# Fitting a minibinder to a lipocalin-like protein

The chemical problem at this site was to cover phenylalanine and methionine side chains while accommodating the polar groups around them. The target was a bacterial lipocalin-like domain-containing protein, and the binder was a 71-residue helical minibinder. All structures and binding effects described here were predicted by computation, not measured in a laboratory.

Target sequence: MKNLFHSLALALVLMPAVASAQASLTPADAGDFMGTWTLTLDSPQGPFEQTLVLKDKAGKVVAEMTSQMQPDVQEVTDVSKDQESLVLKFAGNFQGNPFDAVITVSPDGADKAKVLFDINGGQFSMSGTGAKKR

Starting binder: SEEEMTEEELRRARSDEFFLAVQFGGNPASDESEEEAYERMMRYLEENLPEMARLYRRYQRYLAARRRRQQ

In silico complex, binder last:
Amino acid sequence: MKNLFHSLALALVLMPAVASAQASLTPADAGDFMGTWTLTLDSPQGPFEQTLVLKDKAGKVVAEMTSQMQPDVQEVTDVSKDQESLVLKFAGNFQGNPFDAVITVSPDGADKAKVLFDINGGQFSMSGTGAKKR
Amino acid sequence: SEEEMTEEELRRARSDEFFLAVQFGGNPASDESEEEAYERMMRYLEENLPEMARLYRRYQRYLAARRRRQQ
Repeated sequence: MKNLFHSLALALVLMPAVASAQASLTPADAGDFMGTWTLTLDSPQGPFEQTLVLKDKAGKVVAEMTSQMQPDVQEVTDVSKDQESLVLKFAGNFQGNPFDAVITVSPDGADKAKVLFDINGGQFSMSGTGAKKR
Repeated sequence: SEEEMTEEELRRARSDEFFLAVQFGGNPASDESEEEAYERMMRYLEENLPEMARLYRRYQRYLAARRRRQQ
């Protein structure tokens, strides 16, 4: 905040979400979210599984996402906690079209969660469940 | 016709496209070209989700036809 007046006009290229509240989520603050989750998304073709791994990277929580469709690991570094929910944010590009995504993981019992994917500010939403692997 | 789609078919195709975007569009470090990534995705869909593959191909033709009408 001290740099409001010193901010170069281009320094606003940083981003409005300054390292954001909770962008620096620690493993201790993440608590029981840490570890490996299987996400099952509700699709018209039936349940579709993705793997989400929350891990400690130099004292900060990062998320790694994979699936059989995309075996390459996608790292998500914008991980925060909103009340009791975990919030992951990332951007991507599909067939030349950029998009923004928000994944919300909300506890729903021991080692279980409700999952919500919002694309482009809710232009598309998809729900599912999560189960934590021990 | 294959270049026409109902509102329900369009809704489903757009939903599928967003789902595919999450699966294939979130890896900025990919070494694949867009064409290679599309071909790999379509091979996976043909083998594992053939109805989605069929609808998505039809959707792409629909979009192409629509672009031609707008030019």

Each trial edited the reference, meaning the best binder so far, and was compared with it.

## Helix 1 and its neighbours

Trial 1 changed phenylalanine 19 to asparagine and leucine 45 to phenylalanine. One would expect this variant to bind far more weakly than the reference. Phe19, in helix 1, had rested against target Phe48, Met69 and Met126, while Leu45, in helix 2, only grazed target Met69. The variant could not be placed reliably, and either edit might have been responsible.

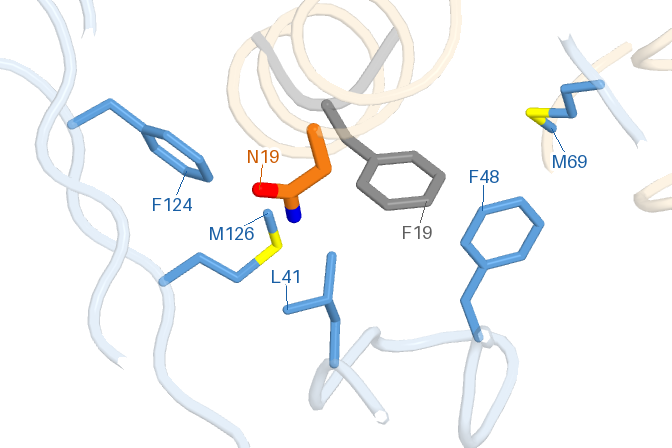
Phenylalanine 19 to asparagine, overlaid on the earlier pose near target Phe48, Met69 and Met126, with old side chain gray, new orange and target residues blue. Dashes in these pictures mark polar contacts in a single prediction; a bond that most other predictions lack is treated as absent in the text.

Trial 2 changed glycine 26 to lysine. Owing to this edit, the modelled complex weakened greatly. This loop glycine had skimmed target Gln74, Phe90, Gly92 and Phe99. With lysine the pose shifted, and the backbone hydrogen bond to target Asn93 passed from binder Gly25 to Lys26, suggesting too little room for a long side chain.

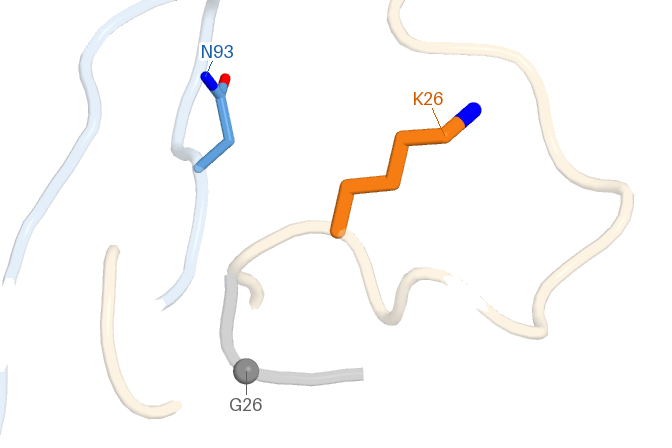
Glycine 26 to lysine near target Asn93, with the old binder overlaid on the new pose.

Trial 3 changed phenylalanine 18 to leucine and alanine 29 to aspartate. Predicted binding afterwards was about the same, and the reference stayed. Leucine kept the hydrophobic contacts with target Ile119 and Phe124, losing only Gln123, so a ring seemed dispensable. Neither residue at loop position 29 touched the target steadily.

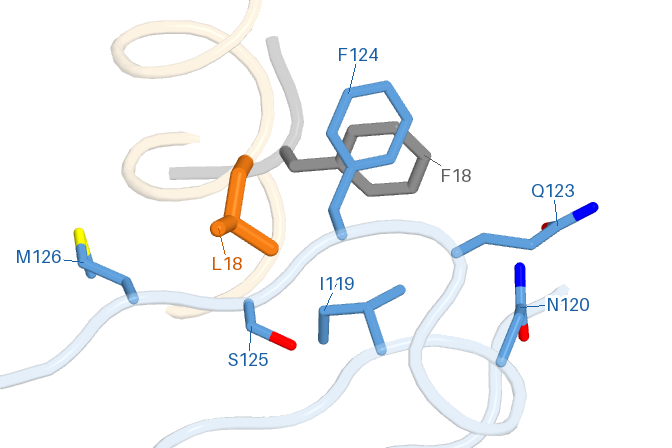
Phenylalanine 18 to leucine beside target Ile119, Gln123 and Phe124.

Trial 4 changed phenylalanine 24 to tryptophan and tyrosine 44 to tryptophan. The pair likely favored complex formation and became the reference. Trp24 retained the contacts with target Met69 and Phe94. In helix 2, Trp44 kept target Met69 and added packing against Gln68 and a hydrogen bond to its backbone. Binder Leu20 also reached that methionine. The broader rings may have enclosed it better, though neither edit was tested alone.

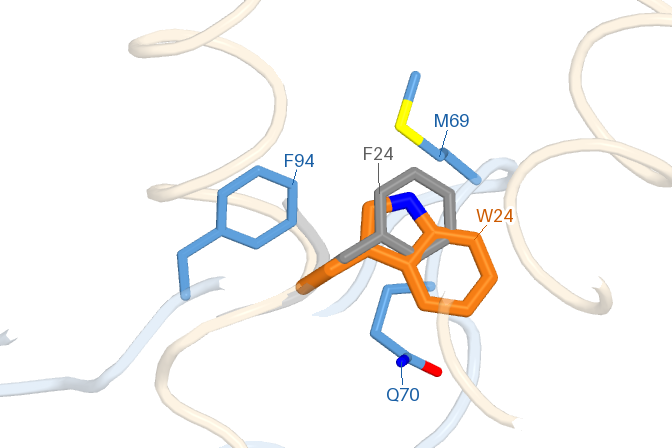
Phenylalanine 24 to tryptophan among target Met69, Gln70 and Phe94.

## The rim and the central helix

Trial 5 changed glutamine 60 to leucine. One would expect about equally tight binding, and the edit was not kept. Both side chains merely brushed target Gln95 from helix 3, apparently too peripheral for polarity to matter much.

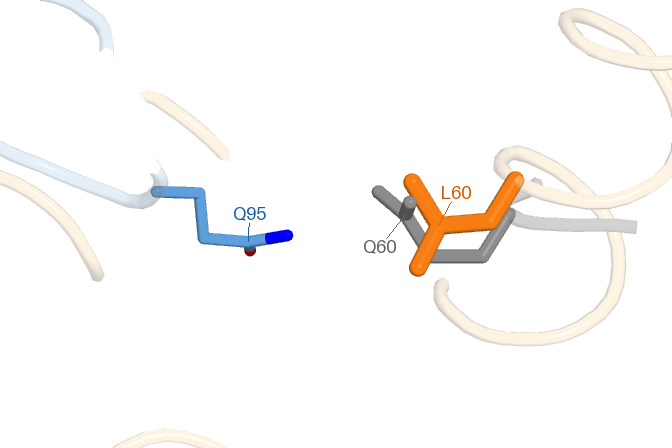
Glutamine 60 to leucine near target Gln95.

Trial 6 changed serine 15 to aspartate and phenylalanine 19 to tryptophan. With these edits, the computed complex weakened. Asp15 settled against target Pro44, which serine had only grazed, and Trp19 added the same proline to its existing partners. However, binder Glu34 and Trp44 lost their hydrogen bonds to the backbone of target Gly96 and Gln68, respectively, perhaps outweighing the local gains.

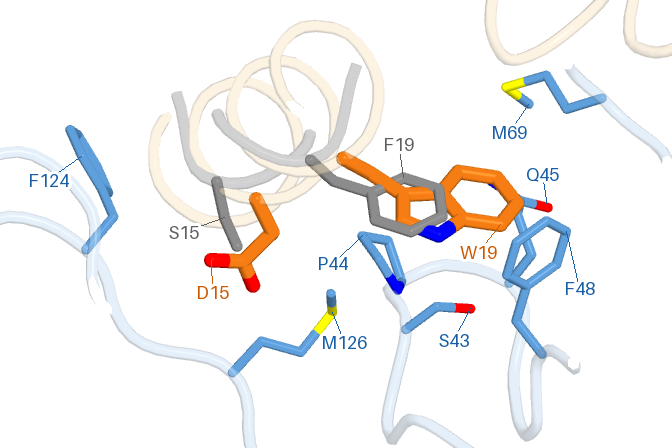
Serine 15 to aspartate and phenylalanine 19 to tryptophan near target Pro44, Phe48 and Met69.

Trial 7 changed glycine 25 to threonine. Predicted binding afterwards was far weaker. Gly25 had formed a backbone hydrogen bond with target Asn93, whereas threonine made only glancing contacts, and binder Gly26 lost its bond to target Gln74. A branched side chain probably prevented the loop's close approach.

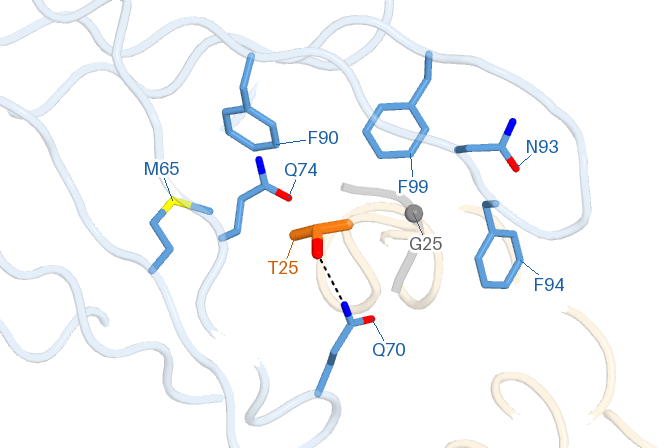
Glycine 25 to threonine among target Gln74, Phe90, Asn93 and Phe99.

Trial 8 changed alanine 21 to phenylalanine and glutamate 34 to threonine. Together they likely disfavored complex formation strongly. Ala21 had nestled against target Phe94 and Phe99, and Glu34 had hydrogen-bonded to the target Gly96 backbone. No dependable pose emerged. Crowding at position 21 was plausible, but could not be separated from the second edit.

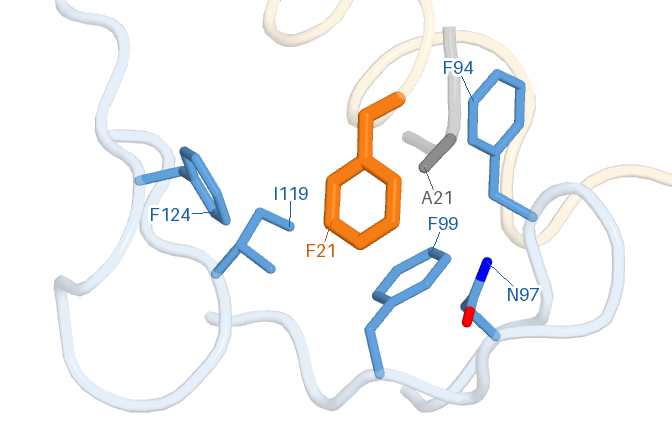
Alanine 21 to phenylalanine beside target Phe94 and Phe99.

## Aromatic and polar contacts across the helices

Trial 9 changed tryptophan 44 to tyrosine and glutamine 60 to glutamate. One would expect this variant to bind more weakly than the reference. Tyr44 preserved both the packing against target Gln68 and Met69 and the hydrogen bond, while Glu60 lost only a faint contact with target Gln95. The contacts did not explain the decline.

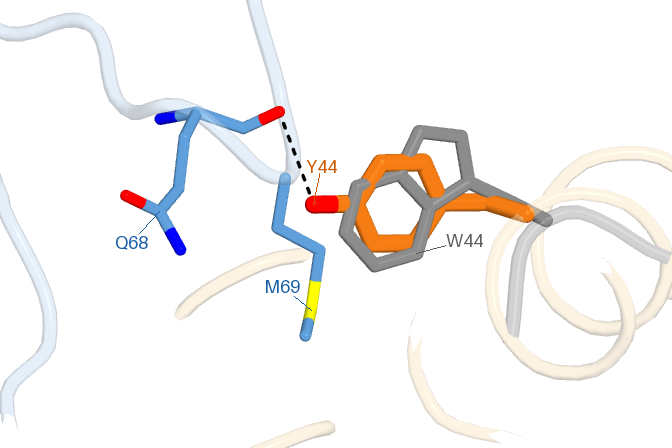
Tryptophan 44 to tyrosine near target Gln68 and Met69, with the old binder overlaid on the new pose.

Trial 10 changed phenylalanine 18 to tyrosine and glutamate 34 to tyrosine. Owing to the pair, the modelled complex weakened. Tyr18 stayed against target Ile119 and Phe124 and hydrogen-bonded to Gln123. Tyr34 traded the bond to target Gly96 for one to Asn93. New hydrogen bonds need not help, since polar groups must give up water to form them.

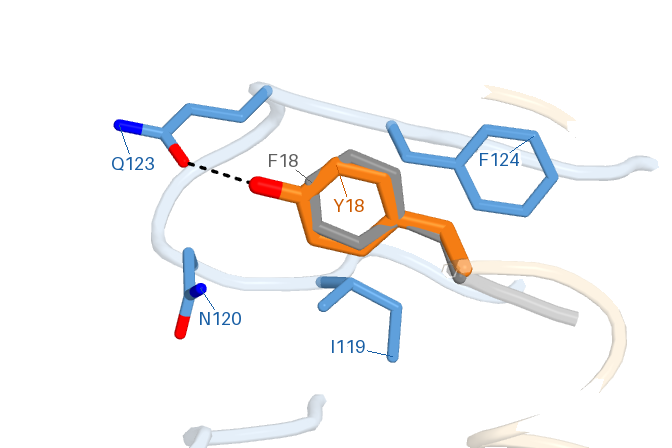
Phenylalanine 18 to tyrosine beside target Ile119, Gln123 and Phe124.

Trial 11 changed valine 22 to aspartate. Predicted binding afterwards was weaker. Valine had reached from helix 1 to target Phe117 and Ile119, but aspartate held no steady contact. A charged group was probably costly in such nonpolar surroundings.

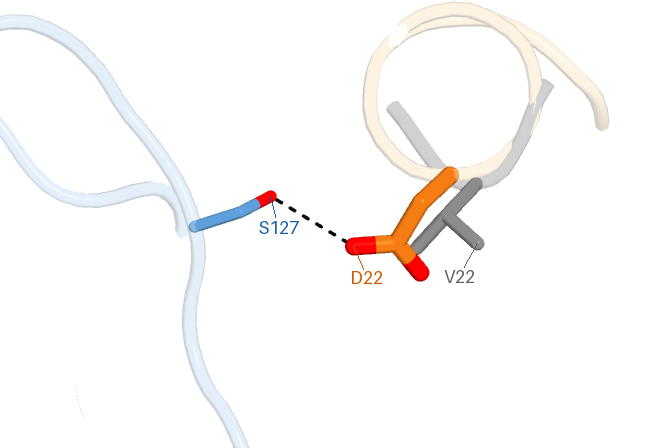
Valine 22 to aspartate near target Ser127, with the old binder overlaid on the new pose.

## Helices 2 and 3

Trial 12 changed leucine 45 to glutamate. This likely disfavored complex formation strongly. Leucine had scarcely met target Met69, yet the variant had no trustworthy pose. Leu45 may have supported the binder's own fold, which would also fit trial 1.

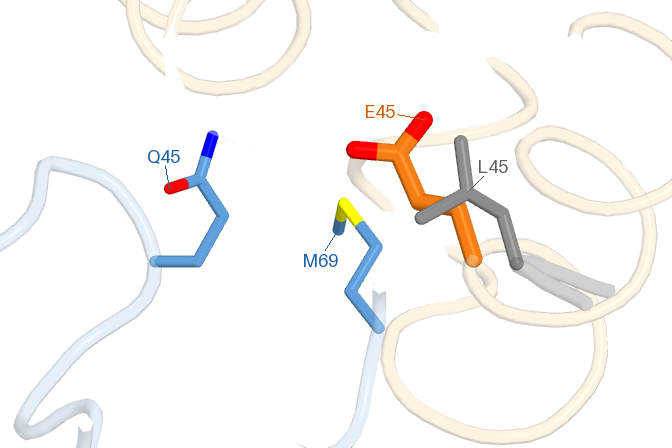
Leucine 45 to glutamate near target Gln45 and Met69.

Trial 13 changed tyrosine 56 to phenylalanine. One would expect about the same binding, and the reference was retained. Removing the hydroxyl in helix 3 exchanged a hydrogen bond to target Gln95 for contact with target Phe94, apparently an even trade.

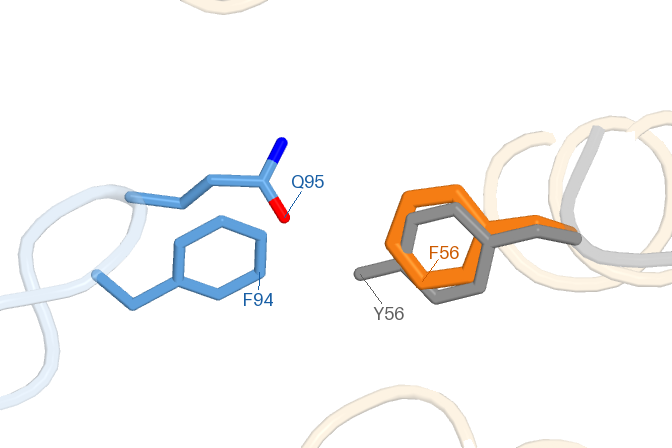
Tyrosine 56 to phenylalanine beside target Phe94 and Gln95.

Trial 14 changed tyrosine 38 to glutamate. With this edit, the computed complex weakened. The helix 2 ring had lain against target Gln95, which glutamate hardly reached, suggesting that a broad face suited this spot.

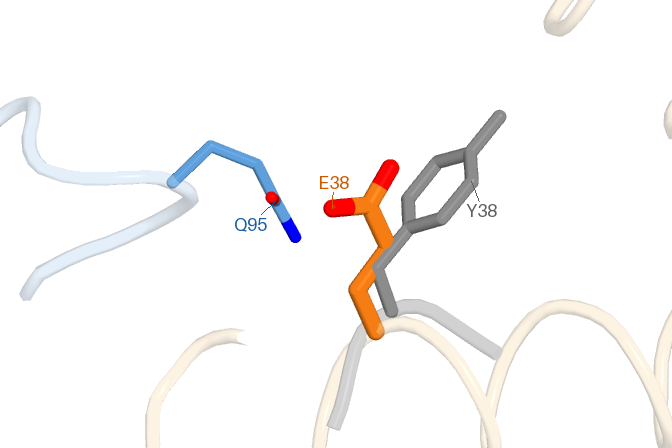
Tyrosine 38 to glutamate near target Gln95.

## Helix 1 against the target's strands

Trial 15 changed valine 22 to serine. Predicted binding afterwards was stronger, and this became the reference. Serine kept target Phe117 but lost Ile119, and binder Glu34 lost its bond to target Gly96. In return, binder Pro28 met target Gln70 and Asp72, and binder Ala29 formed a backbone hydrogen bond with target Val73. A small side chain without aspartate's charge may have let the loop settle closer.

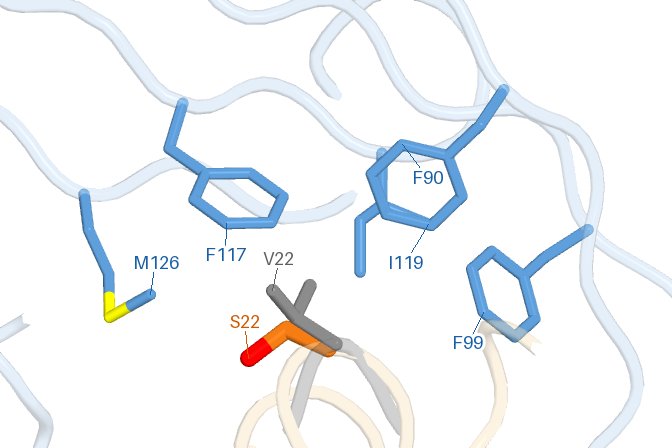
Valine 22 to serine among target Phe99, Phe117 and Ile119.

Trial 16 changed phenylalanine 19 to tryptophan and glutamine 23 to glutamate. The pair likely favored complex formation and was kept. Trp19 gained target Gln45 and lost Phe124, retaining Phe48, Met69 and Met126. Glu23 kept its hydrogen bonds to target Gln50 and Ser67 and added packing against Gln50, while binder Asp16 gained a bond to target Gln45. Trp19 had fared worse in trial 6, so its value may depend on the accompanying residues.

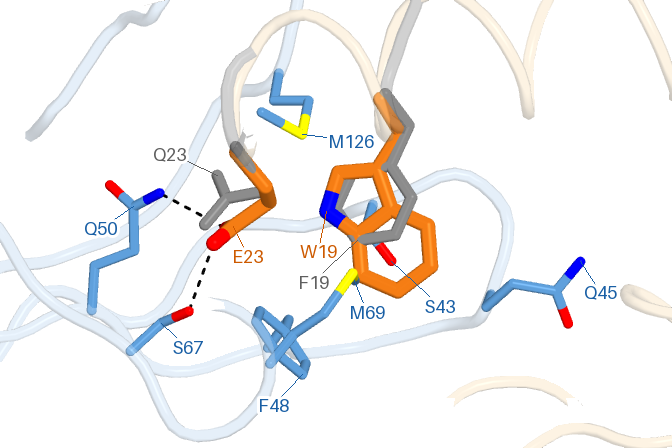
Phenylalanine 19 to tryptophan and glutamine 23 to glutamate near target Phe48, Gln50, Ser67 and Met69.

## What the target wants from a binder

The best design came from trial 16 and carried Trp19, Ser22, Glu23, Trp24 and Trp44. It had a confidently modelled interface and was predicted to bind far better than the start.

Final binder: SEEEMTEEELRRARSDEFWLASEWGGNPASDESEEEAYERMMRWLEENLPEMARLYRRYQRYLAARRRRQQ

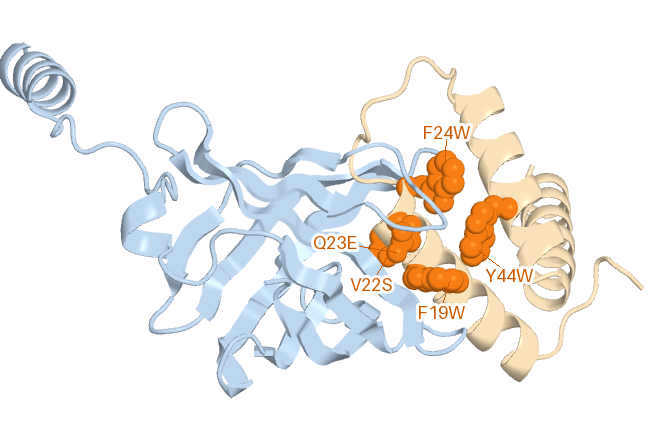
The final complex, with target pale blue, binder pale orange and side chains that differ from the start as orange spheres.

The predictions favored large aromatics at binder positions 19, 24 and 44 around target Met69, with Glu23 hydrogen-bonding to target Gln50 and Ser67, although these gains came in pairs. Binder position 18 suited phenylalanine or leucine against target Ile119 and Phe124, and position 38 suited a ring against target Gln95.

Elsewhere the predictions favored small binder residues: serine at 22, glycines at 25 and 26 for backbone hydrogen bonding, and probably alanine at 21. They argued against bulk at these glycines and against negative charge at 22, 38 or 45.